Biochemist: The target is a YkgJ family cysteine cluster protein from Desulfuromonadia.

Target sequence: MHHHRQQLWQQIVTEVQEHYQNLGQDEKDWLSPKLSAIADLQGRLNDLFVTADGEHHCRACAGGCCHAGHNHMTLVNLLHYVARQQPLPAPDFRQSCPFLGAQGCLLPPSRRPYNCISFNCDIIESCWSDADLKQFYRIESELRRHYLTLARRYAGAAMTGLLLQYARLQGRSFFYLLPATKPKDLCHDDLEF

Starting minibinder: NDDEKKLRIEFLIQALKQYKKQLKRFENEDDDDDAGEDKKKFVEFIEEMVQELEKELEEAKSS

Modelled complex:
């Protein structure tokens, strides 16, 4: 139901703001460059999307590929607004994506969900040279690793959408620290490989 | 109406294709360098999205 999603979303935003404010400065200092790297990589993916005239193609389809967009916004994406104390665009859960405006997506490329910024239809990919296509997926692979780094650290930062994650937290902080990865794999990775 | 139905079906097909590409990319990264619970959870999420979209596609074709 649209009203249920709207109310739940408002509650999630409020709680993320509160949980973020309660983070120690050391944790905020660790998090900030991770968010900046994600925003930069997403801008670089968008630059390639623009070379395929992607905004024109997406306007022509009127956001039809924005299906199930209510499940795409993650903690990472919301943090671009919360950490900068900037207002999030008001969502409309009656639409296929709550952040679809009359002129296209209300979210700038640097703040879009991973599933959105990494998505290209066949029209877009057919416009790229082999070199551009390889470059897109090289950058996409690096972006994916940054999202997974945050997903491994915080219970609320999984790459699934916040509406789905909220129930899994059971009242815990979105920033509840998850257990570390297996030590023997880390000992391998501590060498210069 | 019929134009909207056709357009929605085409976009569901494209969304499915792209999510299946993402699954394949994560499966090809099965080297365990970054493997773990978080990668597995994301793959499960993408699989759930594929199933939901397949259901919606069948419903759209049947309506």
């Amino acid at each position: 139901m649209h009203h249920h999603r709207q109310q739940l979303w408002q509650q999630i935003v409020t709680e993320v703001q509160e949980h973020y404010q309660n983070l120690g400065q050391d944790e905020k200092d660790w998090l900030s460059p991770k968010l900046s790297a994600i925003a930069d990589l997403q801008g670089r993916l968008n630059d390639l999307f623009v070379t395929a005239d992607g905004e024109h193609h997406c306007r022509a389809c009127a956001g039809g590929c924005c299906h199930a967009g209510h499940n795409h916004m993650t903690l990472v994406n919301l943090l671009h607004y919360v950490a900068r104390q900037q207002p999030l665009p008001a969502p409309d859960f009656r639409q296929s994506c709550p952040f679809l405006g009359a002129q296209g997506c209300l979210l700038p490329p640097s703040r879009r969900p991973y599933n959105c910024i990494s998505f290209n239809c066949d029209i877009i990919e057919s416009c790229w040279s082999d070199a551009d296509l390889k470059q897109f997926y090289r950058i996409e692979s690096e972006l994916r690793r940054h999202y997974l780094t945050l997903a491994r650290r915080y219970a609320g930062a999984a790459m699934t959408g916040l509406l789905l994650q909220y129930a899994r937290l059971q009242g815990r902080s979105f920033f509840y620290l998850l257990p570390a990865t297996k030590p023997k794999d880390l000992c391998h990775d501590d060498l210069e490989f | 109406n019929d134009d909207e139905k056709k357009l929605r079906i085409e976009f569901l097909i494209q969304a499915l294709k792209q999510y299946k590409k993402q699954l394949k990319r994560f499966e090809n990264e099965d080297d365990d360098d970054d493997a773990g619970e978080d990668k597995k959870k994301f793959v499960e999420f993408i699989e759930e999205m594929v199933q939901e979209l397949e259901k919606e596609l069948e419903e759209a074709k049947s309506s």

Structural biologist: All structures and binding effects here are computed, not measured.

Biochemist: The binder's Gln22, in helix 1, hydrogen-bonds to target Ser118. Is Q22R favourable or unfavourable?

Structural biologist: Strongly favourable, by prediction. Arg22 bonds to both the side chain and backbone of Ser118, probably helped by its longer reach and extra hydrogen-bond donors. We keep it.

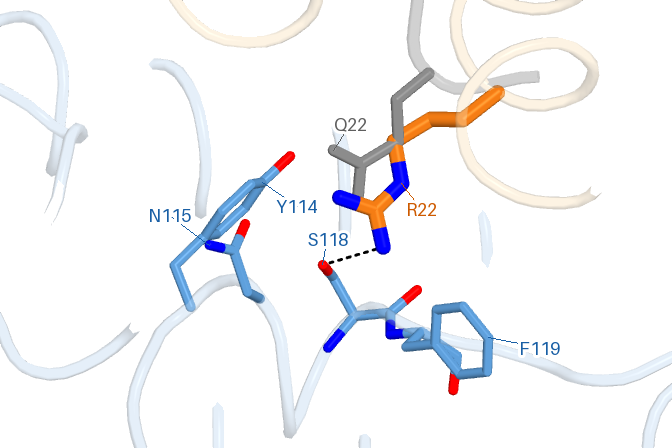
Q22R beside target Ser118 and Phe119, with the old side chain gray, the new orange and target residues blue. Each close-up shows one of several predicted models, with close polar atoms joined by dashes; some don't hold up in repeat predictions, and the text doesn't count them.

Biochemist: What are Q18N, R22V and A35W likely to do? Gln18 touches target Phe119 and Asp122, Arg22 holds Ser118, and loop residue Ala35 has no steady partner.

Structural biologist: They are predicted to diminish binding greatly. The binder shifts: Asn18 only grazes target Cys65 and Cys121, Val22 meets Phe119, and Trp35 reaches Arg144, Leu148 and Arg152. Losing the Ser118 bonds may contribute, though no mutation is isolated.

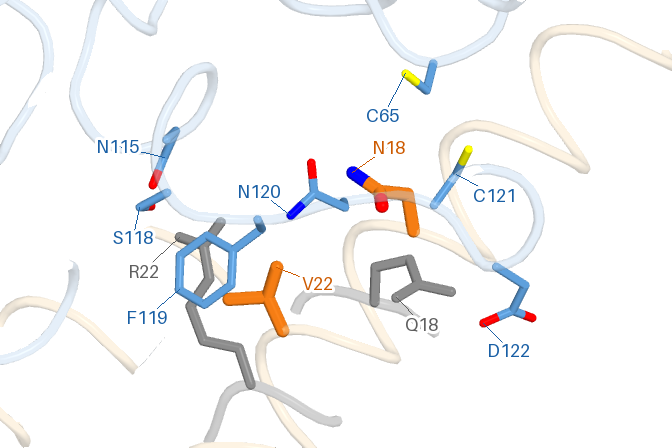
Q18N and R22V with target Ser118, Phe119 and Asp122.

Biochemist: Take R8K, F11A and F42Y. Arg8 bonds to target His67, Phe11 touches Gly64 and His67, and Phe42, in helix 2, lies against Tyr114, Arg144 and Met159. The verdict, briefly?

Structural biologist: A steep predicted decline. The model cannot place this candidate reliably, so no contacts explain it.

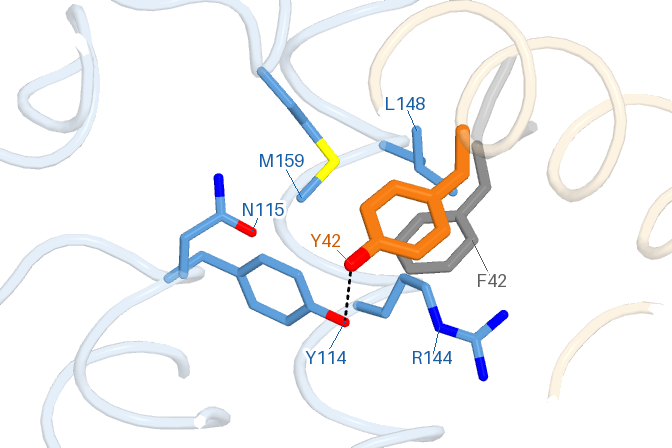
F42Y with target Tyr114, Arg144 and Met159.

Biochemist: Would K17R, Y19F and F26W be expected to raise or lower binding? In helix 1, Lys17 pairs with target Asp122, Tyr19 bonds to Asn115, and Phe26 rests on Arg144.

Structural biologist: Lower it, the predictions suggest. Arg17 only brushes Asp122, Phe19 touches Asn115 but lacks the bonding hydroxyl, and Trp26 moves to target Glu140. Either lost polar link could matter.

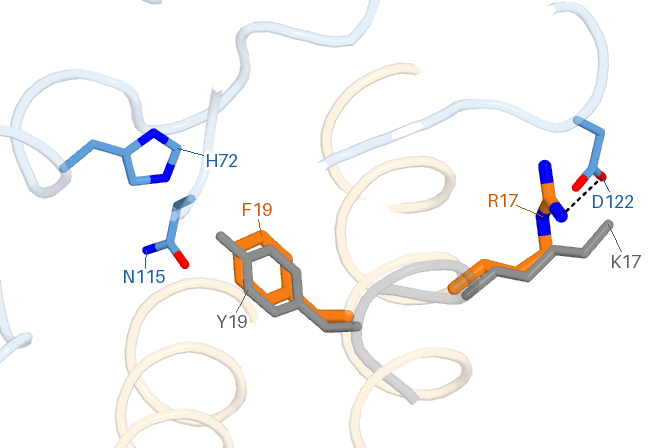
Y19F and K17R with target His72, Asn115 and Asp122.

Biochemist: Evaluate F42Y alone, changing the ring against target Tyr114, Arg144 and Met159.

Structural biologist: A much worse binder, as modelled. Tyr42 leaves Arg144 and bonds to target Asn115, the pose moves, and the binder's Tyr19 loses its own Asn115 bond. In this background, the added hydroxyl may compete for that partner.

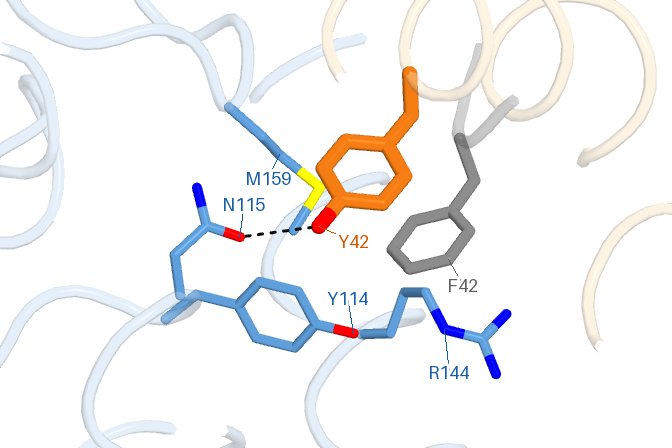
F42Y with target Tyr114, Asn115, Arg144 and Met159.

Biochemist: Are Q18I, D34Q and E48D favourable? Gln18 contacts target Phe119 and Asp122, loop residue Asp34 grazes Lys182, and Glu48, in helix 2, engages Thr160 and Arg168.

Structural biologist: Favourable, the predictions say. Ile18 nestles against target Phe119 and Cys121, Gln34 skims Arg144, and Asp48 keeps the Thr160 hydrogen bond and Arg168 salt bridge. Nonpolar packing at 18 is a plausible reason, though unproven. All three carry forward.

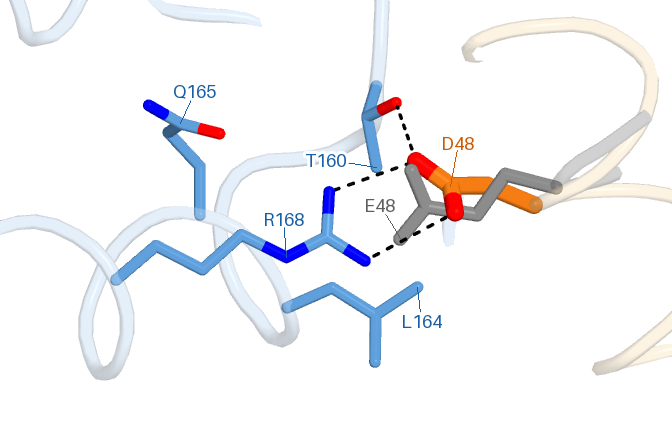
E48D with target Thr160 and Arg168.

Biochemist: What might F11A, K41L and E54Q do? Phe11 touches target Gly64 and His67. In helix 2, Lys41 lies along target Ala151 and Arg152, while Glu54 has no steady contact.

Structural biologist: They are expected to enhance binding. Ala11 retains His67, Gln54 stays free, and Leu41 adds target Leu148 to its neighbours. Leucine may suit that greasy patch while removing a positive charge beside Arg152, but the credit is shared. The three join the best design so far.

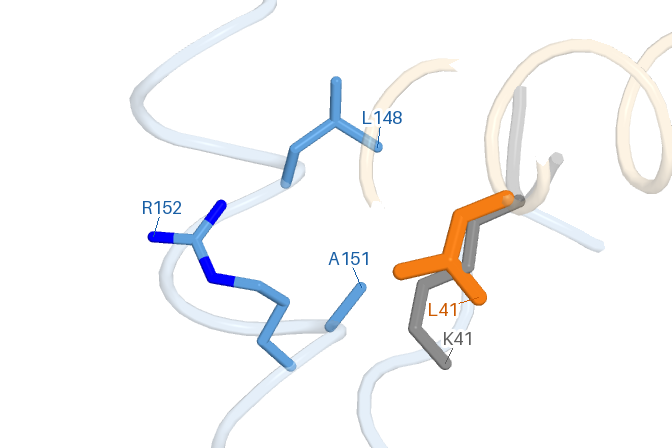
K41L with target Leu148, Ala151 and Arg152.

Biochemist: D33F? The binder's Asp33 is a loop residue with no regular partner.

Structural biologist: Decline, by prediction. Phe33 reaches target Arg145, while the binder's Arg22 loses links to Tyr114 and Glu140 that it has in the best design so far. The contacts don't show why.

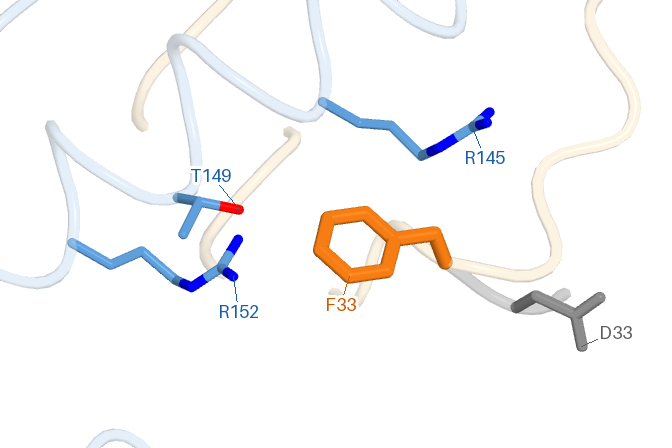
D33F near target Arg145, with the old binder laid onto the new pose.

Biochemist: Is D33F with E37Q and F42Y predicted to raise or lower binding? Asp33 is free, Glu37 leans on target Arg152, and Phe42 on Tyr114, Arg144 and Met159.

Structural biologist: We'd expect lower. Phe33 finds no lasting partner, while Gln37 and Tyr42 keep the old neighbours. Since D33F is unfavourable alone, the other two need not be responsible.

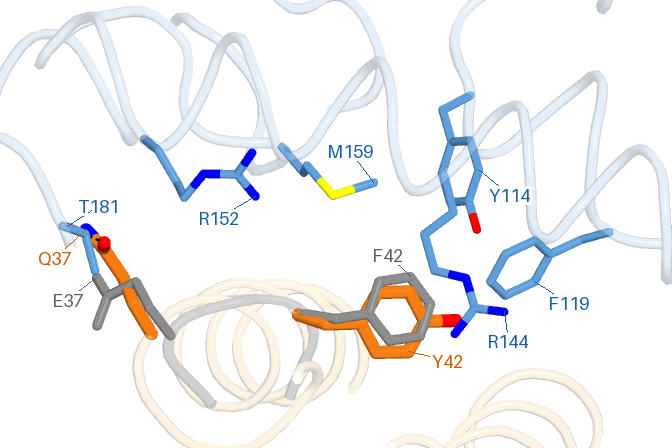
F42Y and E37Q with target Tyr114, Arg144, Arg152 and Met159.

Biochemist: How do A15Q, F26V and A35S compare? Neither alanine steadily touches the target, and Phe26 rests on its Arg144.

Structural biologist: About equivalent in the model, so we don't adopt them. Gln15 bonds to the target backbone at Cys65 and His67, Val26 hardly reaches Arg144, and Ser35 stays free. Gain and loss may cancel.

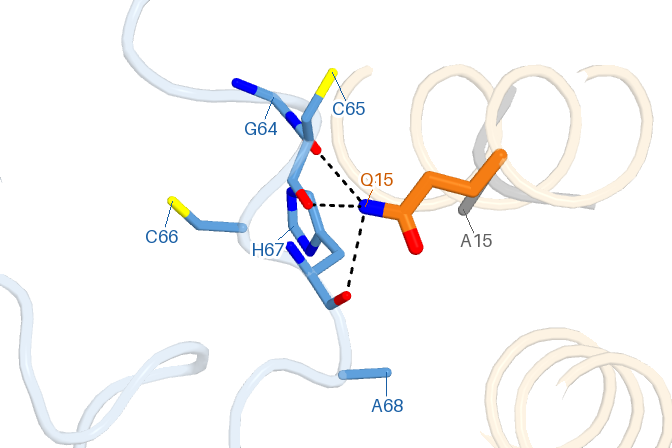
A15Q with target Cys65 and His67.

Biochemist: Are R25K, D32N and D48M favourable? Arg25 lies on target Tyr137, loop residue Asp32 is unengaged, and Asp48 bonds to Thr160 and Arg168.

Structural biologist: Predicted unfavourable. Lys25 keeps Tyr137 and Asn32 stays unengaged. Met48 touches both old partners but forms neither the hydrogen bond nor the salt bridge, making the lost carboxylate my main suspect.

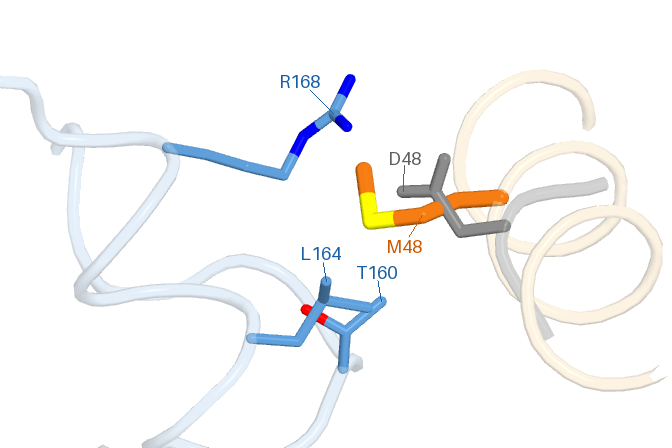
D48M with target Thr160, Leu164 and Arg168.

Biochemist: What's the likely effect of R8K, L12T and E52L? Arg8 now just grazes target His67 and Ser96, Leu12 touches His67, and Glu52 touches Leu164.

Structural biologist: Likely next to nothing. Lys8 and Thr12 hold no steady contacts, and Leu52 switches to target Asn71. These positions seem tolerant, but we keep the old residues.

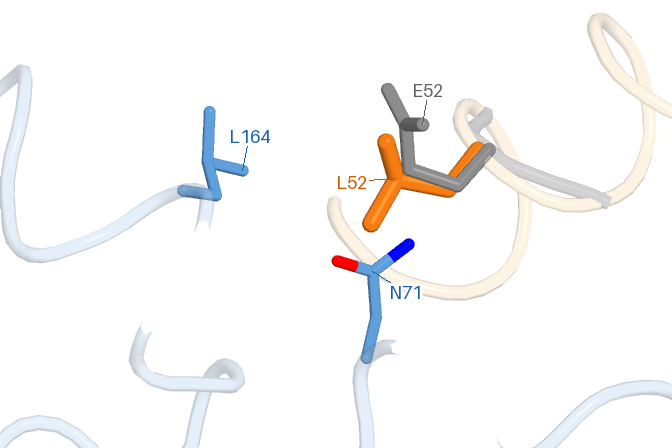
E52L with target Asn71 and Leu164.

Biochemist: Sum up A35S, F42Y and D48E. Ala35 is free, Phe42 meets target Tyr114, Arg144 and Met159, and Asp48 holds Thr160 and Arg168.

Structural biologist: No real predicted change, so none is kept. Ser35 stays free and Glu48 preserves the salt bridge. Tyr42 retains its neighbours, adds target Leu148, and bonds to Tyr114 rather than Asn115. Tyrosine's cost apparently depends on the surrounding sequence.

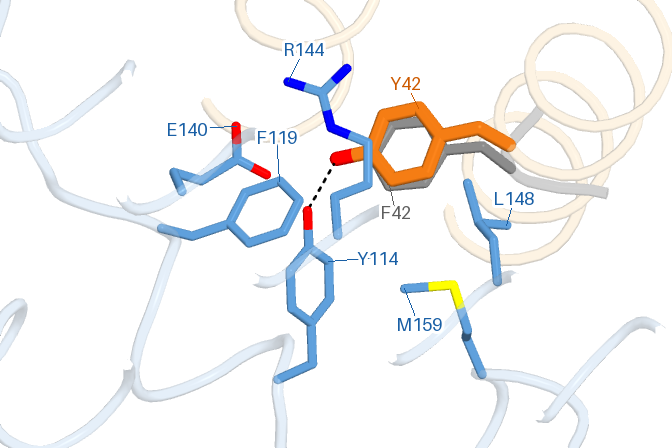
F42Y with target Tyr114, Arg144, Leu148 and Met159.

Biochemist: Ile18 sits against target Phe119 and Cys121. Would I18E be expected to raise or lower binding?

Structural biologist: Lower it, as modelled. Glu18 keeps Phe119 but loses Cys121 and puts a negative charge near target Asp122. Repulsion and poorer packing probably both contribute.

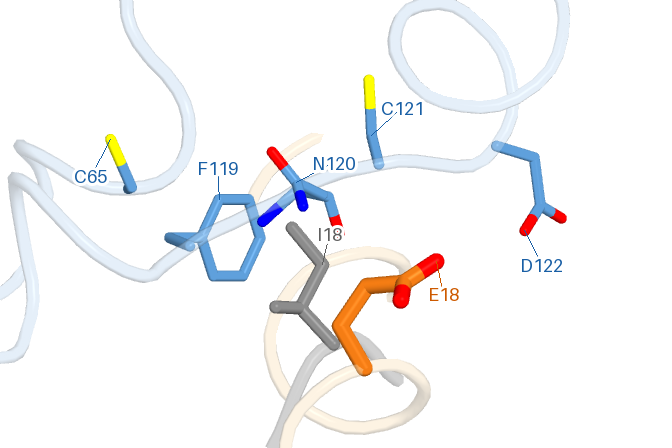
I18E with target Phe119, Cys121 and Asp122.

Biochemist: Evaluate L16I. Leu16, in helix 1, makes no lasting target contact.

Structural biologist: Essentially equivalent, as computed. Ile16 makes none either, as you might expect from a conservative swap away from the interface. Leucine stays.

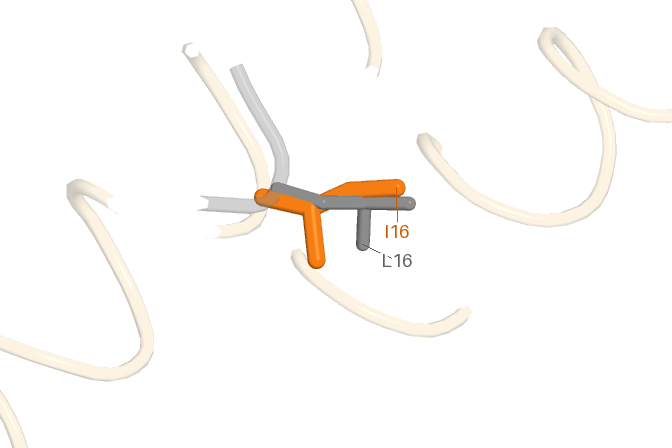
L16I, with no target residue close enough to draw.

Biochemist: Which design is best overall?

Structural biologist: The one carrying F11A, Q18I, Q22R, D34Q, K41L, E48D and E54Q. It is predicted to bind far better than the start, with a confidently modelled interface.

Final sequence: NDDEKKLRIEALIQALKIYKKRLKRFENEDDDDQAGEDKKLFVEFIEDMVQELQKELEEAKSS

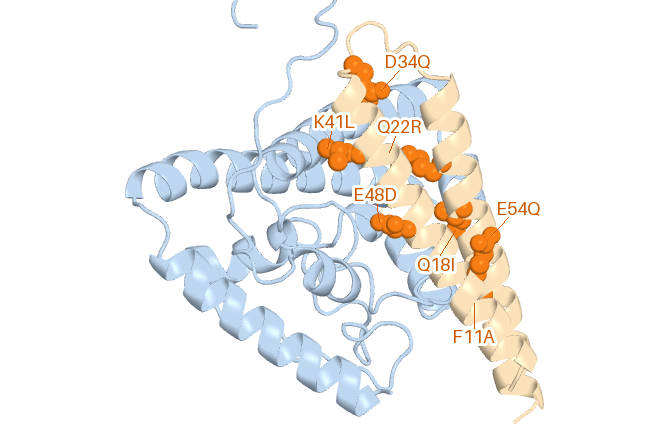
The final complex, target pale blue and binder pale orange, with side chains that differ from the start as orange spheres.

Biochemist: So what does this target want from a binder?

Structural biologist: In helix 1, the predictions most clearly favour arginine at 22, bonding to target Ser118 and, in the final design, Tyr114 and Glu140. They also favour nonpolar isoleucine at 18 against Phe119 and Cys121 and, less certainly, Tyr19's hydroxyl for Asn115 and His72.

In helix 2, they favour leucine at 41 by target Leu148 and Ala151, and an acid at 48 for Thr160 and Arg168, though neither is tested alone. The binder's Phe42 and Phe45 supply aromatic packing against target Tyr114 and Met159.

They argue against glutamate at 18 and phenylalanine at loop position 33. Tyrosine at 42 is risky: tolerated in one combination, but very costly in prediction as a lone mutation.